The target was a YolD-like family protein from Staphylococcus cohnii.

Target sequence: MERPILSEDQLNELNDTLVYKMFHDPSLTVSYYKDGYIENVEGIIHKVGDLEECLYIHVEDELRKISLMDIVDIK

Starting antibody Fv, numbered sequentially along each chain: VH: EVKLEESGGGLVQPGGSMKLSCAASGFKHRNIDIDWVRQSPEKGLEWVAEILIGEDDAAIHYAESVKGRFTVSRDDSKSSVYLQMNSLRAEDTGIYYCSGLLYKYWGQGTLVTVSA VL: QVVLTQSPGIMSASPGEKVTITCSASSSSKLAYWFQQKPGTSPKLWIYSADKLASGVPARFRGSGSGTSYSLTISRMEAEDAATYYCQQTGFDTSTFGGGTKLEIK

Predicted structure:
Amino acid sequence: MERPILSEDQLNELNDTLVYKMFHDPSLTVSYYKDGYIENVEGIIHKVGDLEECLYIHVEDELRKISLMDIVDIK
Amino acid sequence: EVKLEESGGGLVQPGGSMKLSCAASGFKHRNIDIDWVRQSPEKGLEWVAEILIGEDDAAIHYAESVKGRFTVSRDDSKSSVYLQMNSLRAEDTGIYYCSGLLYKYWGQGTLVTVSA
Amino acid sequence: QVVLTQSPGIMSASPGEKVTITCSASSSSKLAYWFQQKPGTSPKLWIYSADKLASGVPARFRGSGSGTSYSLTISRMEAEDAATYYCQQTGFDTSTFGGGTKLEIK
């Protein structure tokens, strides 16, 4: 499948969810586009890279980097 | 067995330069996140810089007190991270640690002394 | 820029006492860490994500808080808990350590 393109409202909702989780509960499940598929990963927020526009999450003993442009949902 | 080892510390005059190394071994991946943290009696622990994961696009961030003077770099082929310190000041004196995998592993530290 | 204020700076506790160390941040986040350091050794990660114990940390330790206020609690002080404890908050571009709390055994 091709990369999903989210509306401005969807992007604002994702950003609001991310900020909320940094405040209250950094545990999350991220759904993101990877190589033609939507993949899910569960982890703990470490940091949002401002200049790189990406999310860094802790998955077990490893850091995972996900471009914000690839994210389609955060729970 | 996972290990981090700092090296390159020593005595340097104000305004001088020094390059620290952080050698990593035993890690699952060569591209690991590293934080530089320094310690002095006056300030305790002070975060200095980080390099996150990413082969060509790793995020690198600096404490305001070192921005413009310090540069972090990575050589994944040597599993090493470097801290180039320029325009050194007395307040940069301290033990410099490298820490990896979100602070799970720490080296033993290398002493940097900036003294006239 | 986030400023972390730890309180108290130094304290003593007798064996068996409950100990609470606080960390106040100028900016909100639950991305908080605690570190333990004994003289002559490197810091050790003690608590991450504000309330999760690092591997090997005794169950008498507890992290809590969110937003701008965090605490580290020892339910029953033991001699081996004497150390300096640092809080740290990470976020977008920077990370900041608190000034440390030196905990001594009485």

All structures and binding effects were predicted from computed models rather than measured.

## Design 1

Light-chain S29F and D93K replaced a serine that grazed target M22 and an aspartate that grazed target K47 and D50. In our computational screen, the pair was predicted to weaken binding greatly, and the starting design remained the incumbent. The variant could not be placed reliably on the target. A lysine near target K47 may have been repelled, although the bulky phenylalanine could also have contributed.

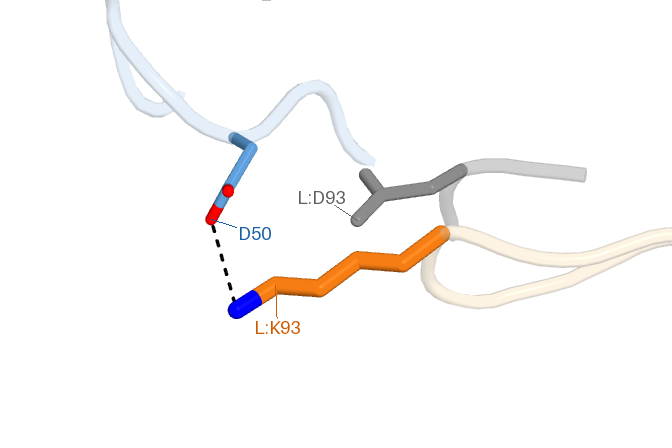
Light-chain D93K near target D50, with the old side chain gray, the new one orange and the target residue blue. The close-ups each come from a single predicted structure, whose polar contacts are dashed; some don't hold up in repeat predictions, and the text doesn't count them.

## Design 2

Heavy-chain D33L, L52W and L102Q changed three residues that rested against target L63. L52 also met target Y56, and L102 met target H46 and H58. Owing to these substitutions, the modelled complex weakened, and they were dropped. Its geometry was uncertain, but crowding by tryptophan or loss of the aspartate's charge could explain the result.

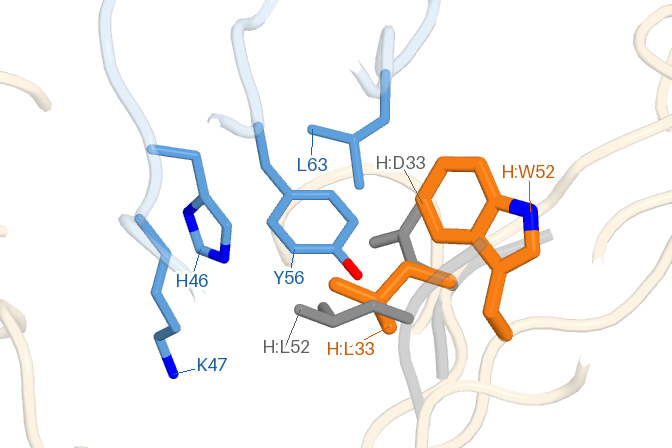
Heavy-chain L52W and D33L, laid onto the earlier pose, with target H46, K47, Y56 and L63.

## Design 3

Heavy-chain L101Q altered a residue in marginal contact with target H58 and D61, and light-chain S95P one just within reach of target K47. Swapped into the incumbent, they impaired predicted binding and were not kept. No dependable pose emerged. Proline restricts the backbone and may have distorted CDR-L3, but its effect was not isolated.

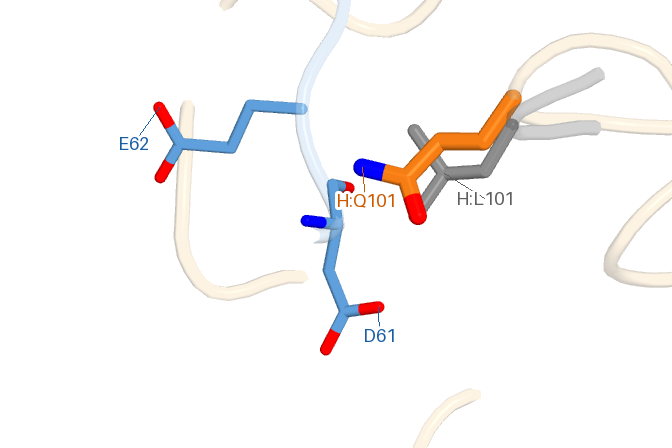
Heavy-chain L101Q, laid onto the earlier pose, beside target D61 and E62.

## Design 4

Light-chain L31Y replaced a CDR-L1 leucine nestled against target M22, P26 and I45. The binder bearing it was predicted to engage the target less tightly than the incumbent, which was retained. The new contacts could not be assigned, but the larger, more polar ring probably fitted this hydrophobic patch poorly.

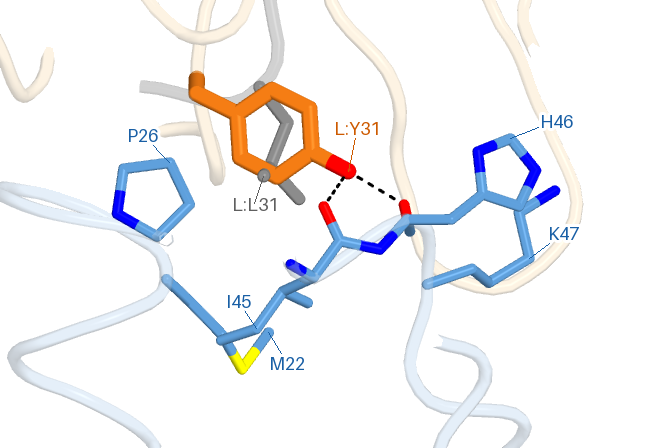
Light-chain L31Y among target M22, P26, I45, H46 and K47.

## Design 5

The light-chain F92K and T94K variant was built from the incumbent, in which F92 lay against target M22, V48 and D50 and T94 skimmed target K47. It was computed to be a far weaker binder and was discarded. No trustworthy structure was obtained. It plausibly suffered both from losing aromatic packing and from bringing positive charge toward target K47.

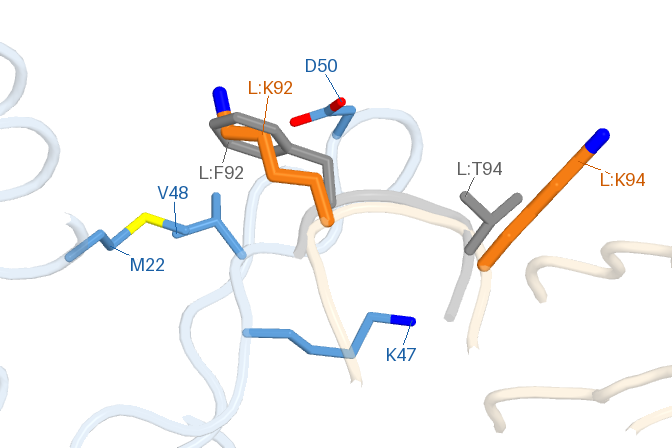
Light-chain F92K and T94K with target M22, K47, V48 and D50.

## Design 6

Light-chain T90D replaced a CDR-L3 threonine hydrogen-bonded to target K47. The substitution was predicted to weaken binding and was rejected. Although aspartate can pair with lysine, no reliable model supported such a bridge. Stripping water from a carboxylate here may have cost more than any pairing returned.

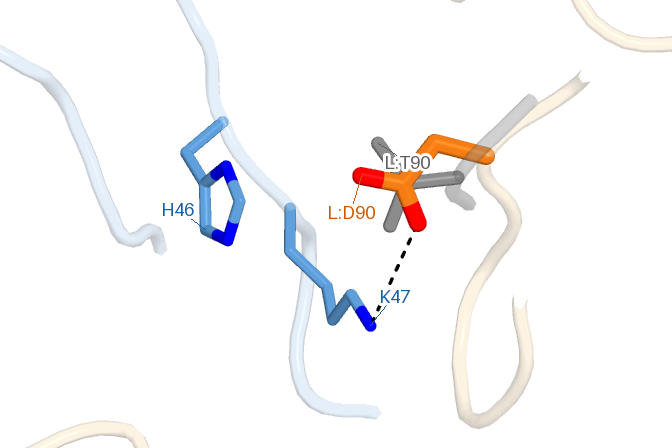
Light-chain T90D beside target H46 and K47.

## Design 7

Heavy-chain D57E lengthened a CDR-H2 residue that held target K65 through a salt bridge and a backbone hydrogen bond. With this substitution the predicted complex weakened, and the aspartate stayed. The pose was unresolved, but because charge was conserved, the loss suggested that side-chain length or local loop geometry mattered.

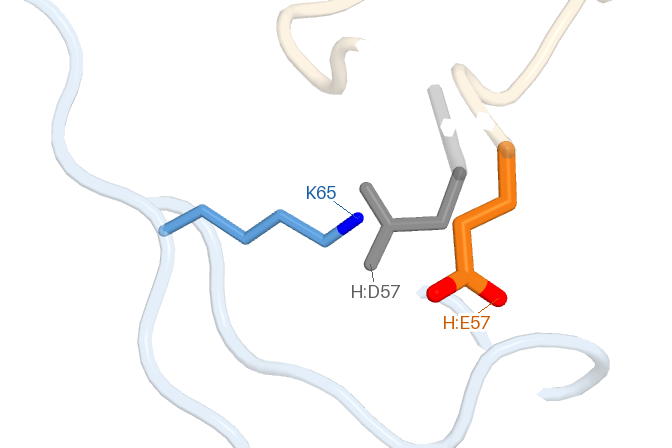
Heavy-chain D57E beside target K65.

## Design 8

Heavy-chain G54T and L101Q were combined with light-chain L31I. G54 had no persistent target contact, L101 only brushed target H58 and D61, and L31 met target M22, P26 and I45. Introduced into the incumbent, the three greatly boosted predicted binding and were all carried forward.

Heavy-chain T54 packed against target Y56, L63, R64 and K65, and heavy-chain Q101 hydrogen-bonded to target D61, while light-chain I31 retained only target M22. Elsewhere, heavy-chain N31 and H61 gained hydrogen bonds to target E62 and E52, respectively. Against this, heavy-chain K104 lost its salt bridge to target D61, and heavy-chain E55 approached the like-charged target E62. The added packing and hydrogen bonds probably outweighed these costs, though no single substitution could be credited.

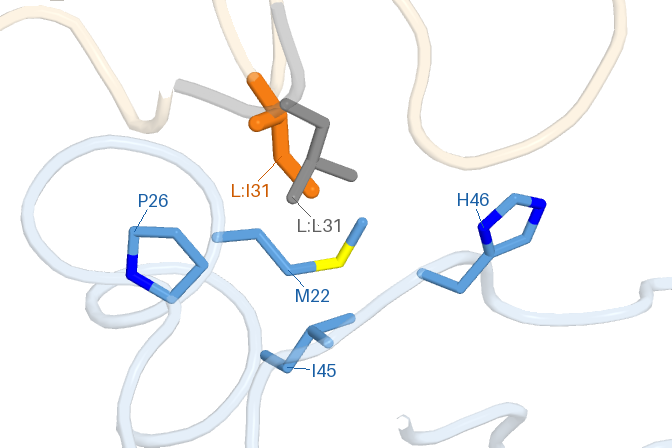
Light-chain L31I with target M22, P26, I45 and H46.

## Design 9

Heavy-chain D33F replaced an aspartate that now lay against target H46 and hydrogen-bonded to target H58, while light-chain I31V shortened a residue touching target M22. This binder was expected to engage the target much less tightly than the incumbent and was set aside. Its placement was uncertain. Phenylalanine could not supply the aspartate's side-chain hydrogen bonding, and valine may have loosened the packing.

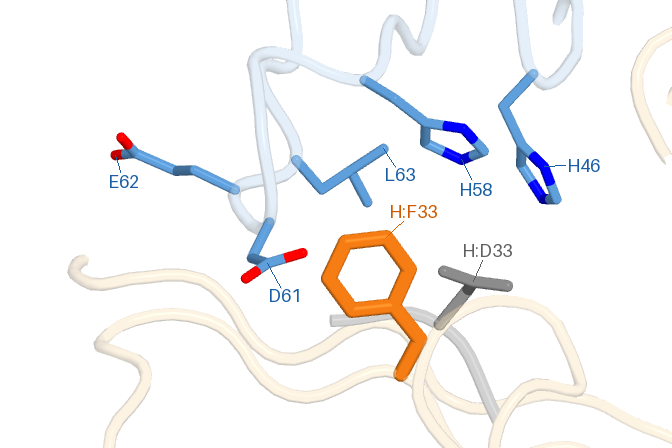
Heavy-chain D33F with target H46, H58, D61, E62 and L63.

## Design 10

The next variant carried light-chain I31L, T90S and D93E. In the incumbent, I31 contacted target M22, T90 only grazed target K47, and D93 made a backbone hydrogen bond to that lysine. The variant was predicted to be neither clearly stronger nor weaker, so the incumbent stood. Leucine and serine reproduced the earlier contacts, whereas glutamate lost the hydrogen bond and brushed target L51. These conservative changes appeared tolerable together, suggesting that isoleucine was not essential.

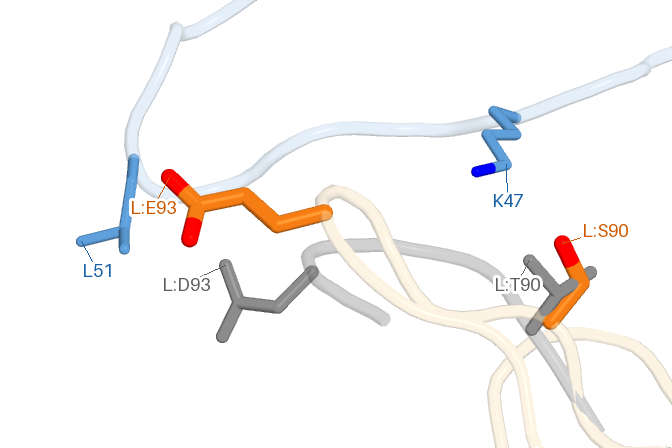
Light-chain D93E and T90S near target K47 and L51, with the old binder laid onto the new pose.

## Design 11

Light-chain K30E reversed the charge of a residue lying against target M22 and F23, and light-chain Y33N replaced a tyrosine that no longer had a stable target contact. In our computational screen, the pair was predicted to strengthen binding, and this design became the incumbent. E30 only skimmed target M22 and F23, and N33 made no lasting contact, so the contacts did not explain the gain.

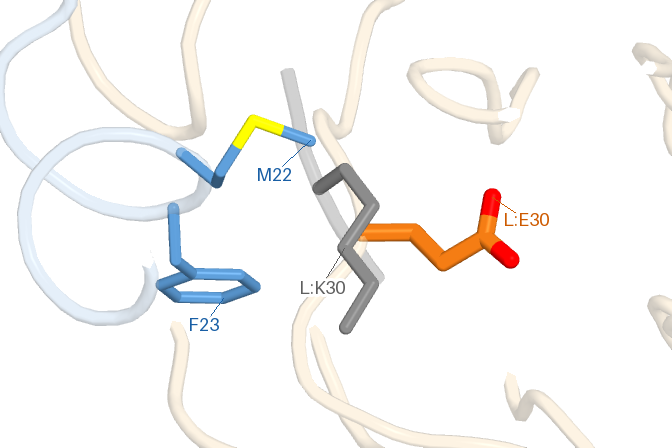
Light-chain K30E beside target M22 and F23.

## Design 12

Heavy-chain L102G removed a CDR-H3 side chain that rested on target H46 and H58. Owing to this substitution, the modelled complex strengthened, and it was carried forward.

Glycine scarcely reached either histidine. However, heavy-chain H29 gained packing against target D61, and light-chain D93 gained a hydrogen bond to the backbone of target L51. Heavy-chain K28 lost a salt bridge to target D61, and heavy-chain L52 lost contact with target H46. Less bulk or greater backbone freedom may have let the surrounding loops settle more favorably.

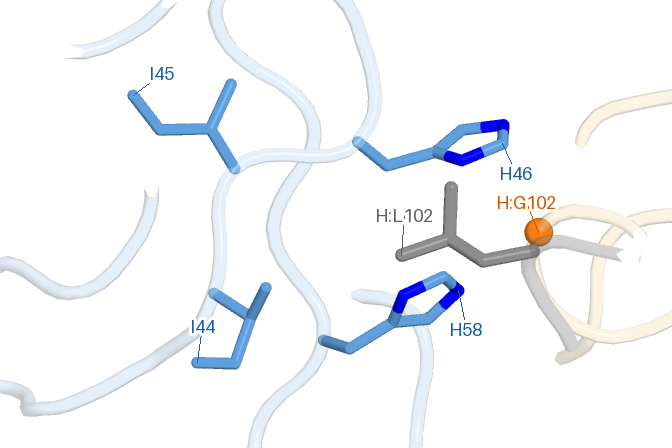
Heavy-chain L102G with target I44, I45, H46 and H58.

## Design 13

Heavy-chain D56W was combined with light-chain S29Q and F92T. D56 grazed target K65 and S29 had no regular partner, whereas F92 packed against target M22 and V48 and made a backbone hydrogen bond to target K47. Swapped into the incumbent, the set severely impaired predicted binding and was dropped.

Neither W56 nor Q29 engaged the target steadily, and T92 kept the hydrogen bond but lost the packing. Contacts from heavy-chain E50 to target H46 and from light-chain K52 to target P26 also disappeared. Loss of the aromatic ring was a likely contributor, consistent with design 5.

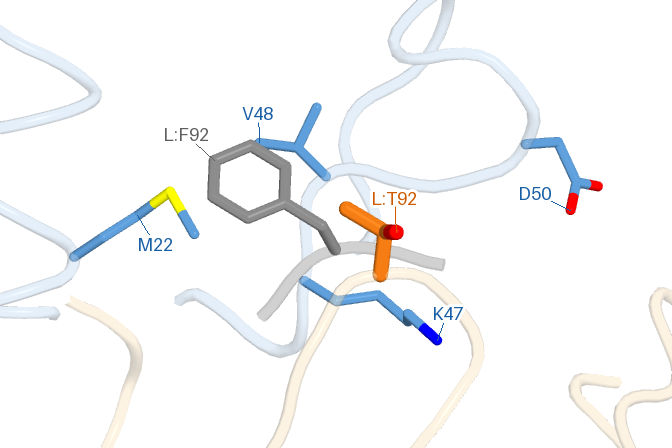
Light-chain F92T with target M22, K47, V48 and D50.

## Design 14

Heavy-chain E50F replaced a glutamate that hydrogen-bonded to target H46 and formed a salt bridge with target K47. Alongside it, light-chain S49K and A50V enlarged residues that met target P26 and grazed target F23, respectively. The resulting binder was predicted to hold the target far less tightly than the incumbent and was rejected. No credible pose was found. Losing the glutamate's polar pairings was a plausible cause, as was crowding at CDR-L2.

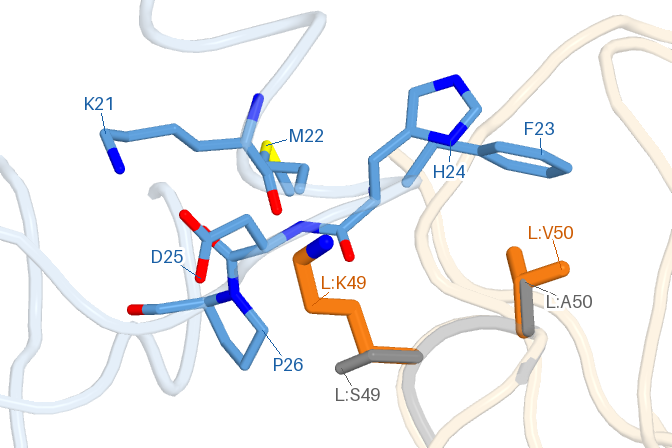
Light-chain S49K and A50V, laid onto the earlier pose, beside target K21 through P26.

## Design 15

The heavy-chain D33N and L52R variant was built from the incumbent, where D33 engaged target H46 and H58 and L52 lay against target K47, Y56 and L63. It was computed to be much the weaker binder and was not retained. Its contacts could not be established. Arginine probably suited neither the hydrophobic surface nor the nearby lysine, and neutralizing the aspartate may have added to the loss.

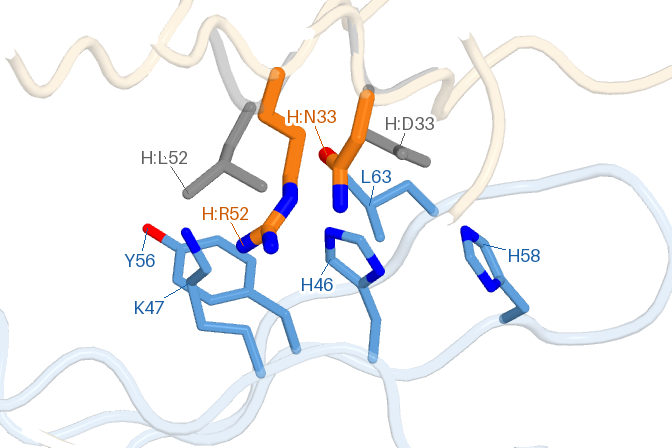
Heavy-chain L52R and D33N, laid onto the earlier pose, with target H46, K47, Y56, H58 and L63.

## Design 16

Heavy-chain D57H was combined with light-chain S29G and G91N. D57 formed a salt bridge with target K65, S29 lacked a stable contact, and G91 shared a backbone-to-backbone hydrogen bond with target V48. The substitutions were predicted to weaken binding sharply, leaving the incumbent in place.

H57 touched target K65 without a salt bridge, G29 brushed target F23, and N91 made a backbone hydrogen bond to target K47 instead of V48. Light-chain F92 gained packing, but heavy-chain H29, E50 and A59 each lost contacts. The missing bridge and altered backbone pairing may together have shifted the interface.

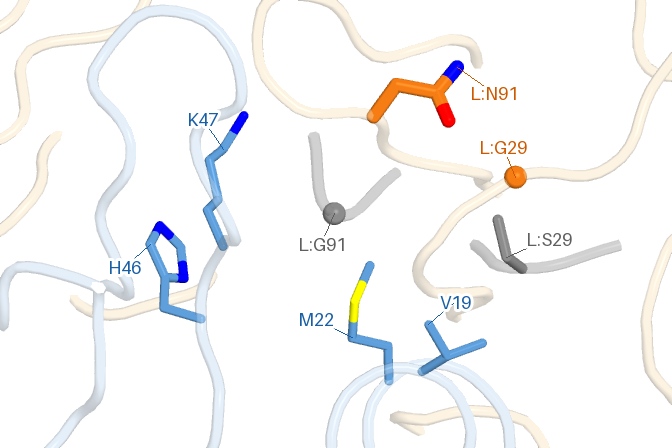
Light-chain G91N and S29G with target V19, M22, H46 and K47.

## Design 17

Light-chain S29V, F92Y and D93T were introduced together. S29 had no steady partner, F92 engaged target M22, K47 and V48, and D93 hydrogen-bonded to the backbone of target D50 and L51 while close to the negative charges of target D50 and E52. With these substitutions, the modelled complex stayed about as strong as before, and the incumbent was kept.

V29 packed against target F23 and Y92 against target V48 and D50, while T93 made only glancing contacts. Heavy-chain E50 lost its hydrogen bond to target H46. New packing and reduced repulsion may have balanced the lost hydrogen bonds.

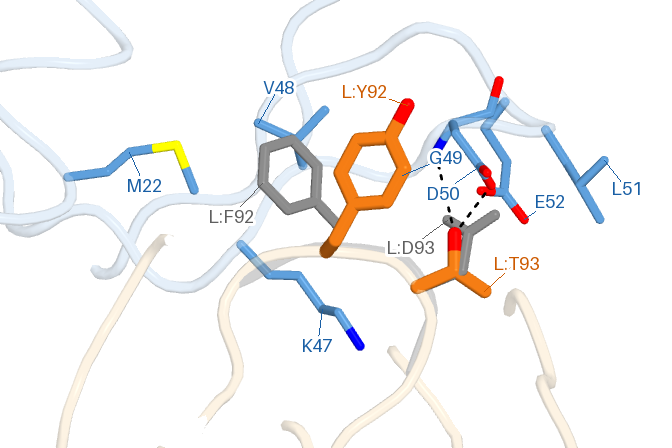
Light-chain D93T and F92Y with target M22 and K47 through E52.

## Design 18

Heavy-chain L52F and D57E were combined with light-chain I31V. L52 rested on target K47, Y56 and L63, D57 paired with target K65, and I31 touched target M22. The binder bearing them was predicted to engage the target far less tightly than the incumbent and was discarded. Its pose remained undetermined. D57E had already been unfavorable alone, and the other two size changes may have compounded the misfit.

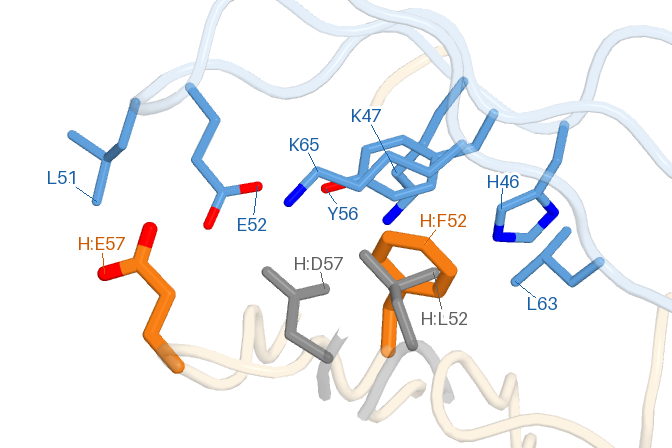
Heavy-chain L52F and D57E with target residues including K47, Y56, L63 and K65.

## Final design and target preferences

Design 12 was the best overall, with a confidently modelled interface and far stronger predicted binding than the start. It carried heavy-chain G54T, L101Q and L102G and light-chain K30E, L31I and Y33N.

Final sequence: VH: EVKLEESGGGLVQPGGSMKLSCAASGFKHRNIDIDWVRQSPEKGLEWVAEILITEDDAAIHYAESVKGRFTVSRDDSKSSVYLQMNSLRAEDTGIYYCSGQGYKYWGQGTLVTVSA VL: QVVLTQSPGIMSASPGEKVTITCSASSSSEIANWFQQKPGTSPKLWIYSADKLASGVPARFRGSGSGTSYSLTISRMEAEDAATYYCQQTGFDTSTFGGGTKLEIK

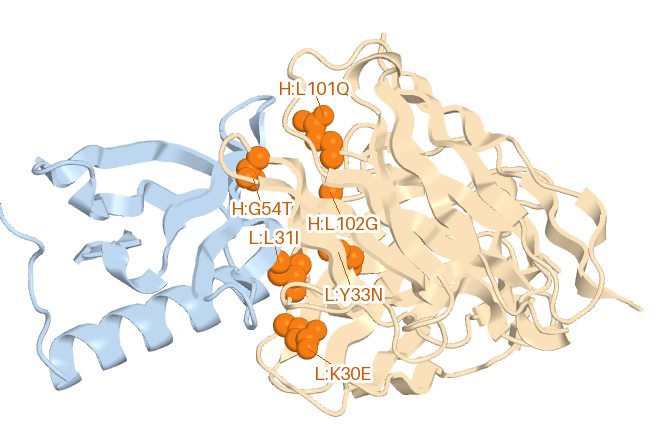
The whole final complex, with the target pale blue, the binder pale orange and side chains that differ from the start as orange spheres.

The predictions favored acidic heavy-chain residues facing the histidines and lysines of the target's strands: D33 at target H46 and H58, E50 at target H46 and K47, and D57, preferred over glutamate, at target K65. Modestly sized heavy-chain L52 and T54 covered target Y56 and L63, while glycine was preferred to leucine at heavy-chain position 102. On the light chain, the models favored isoleucine or leucine at position 31 against target M22, glycine at 91 for backbone pairing with target V48, and an aromatic ring at 92 against that valine.

The predictions argued against positive charge near target K47, aspartate at light-chain position 90, and aromatic rings at heavy-chain positions 33, 50 and 52 or light-chain position 31. Of these preferences, only those at heavy-chain positions 57 and 102 and light-chain positions 31 and 90 had support from single substitutions, and the rest were inferred from combinations.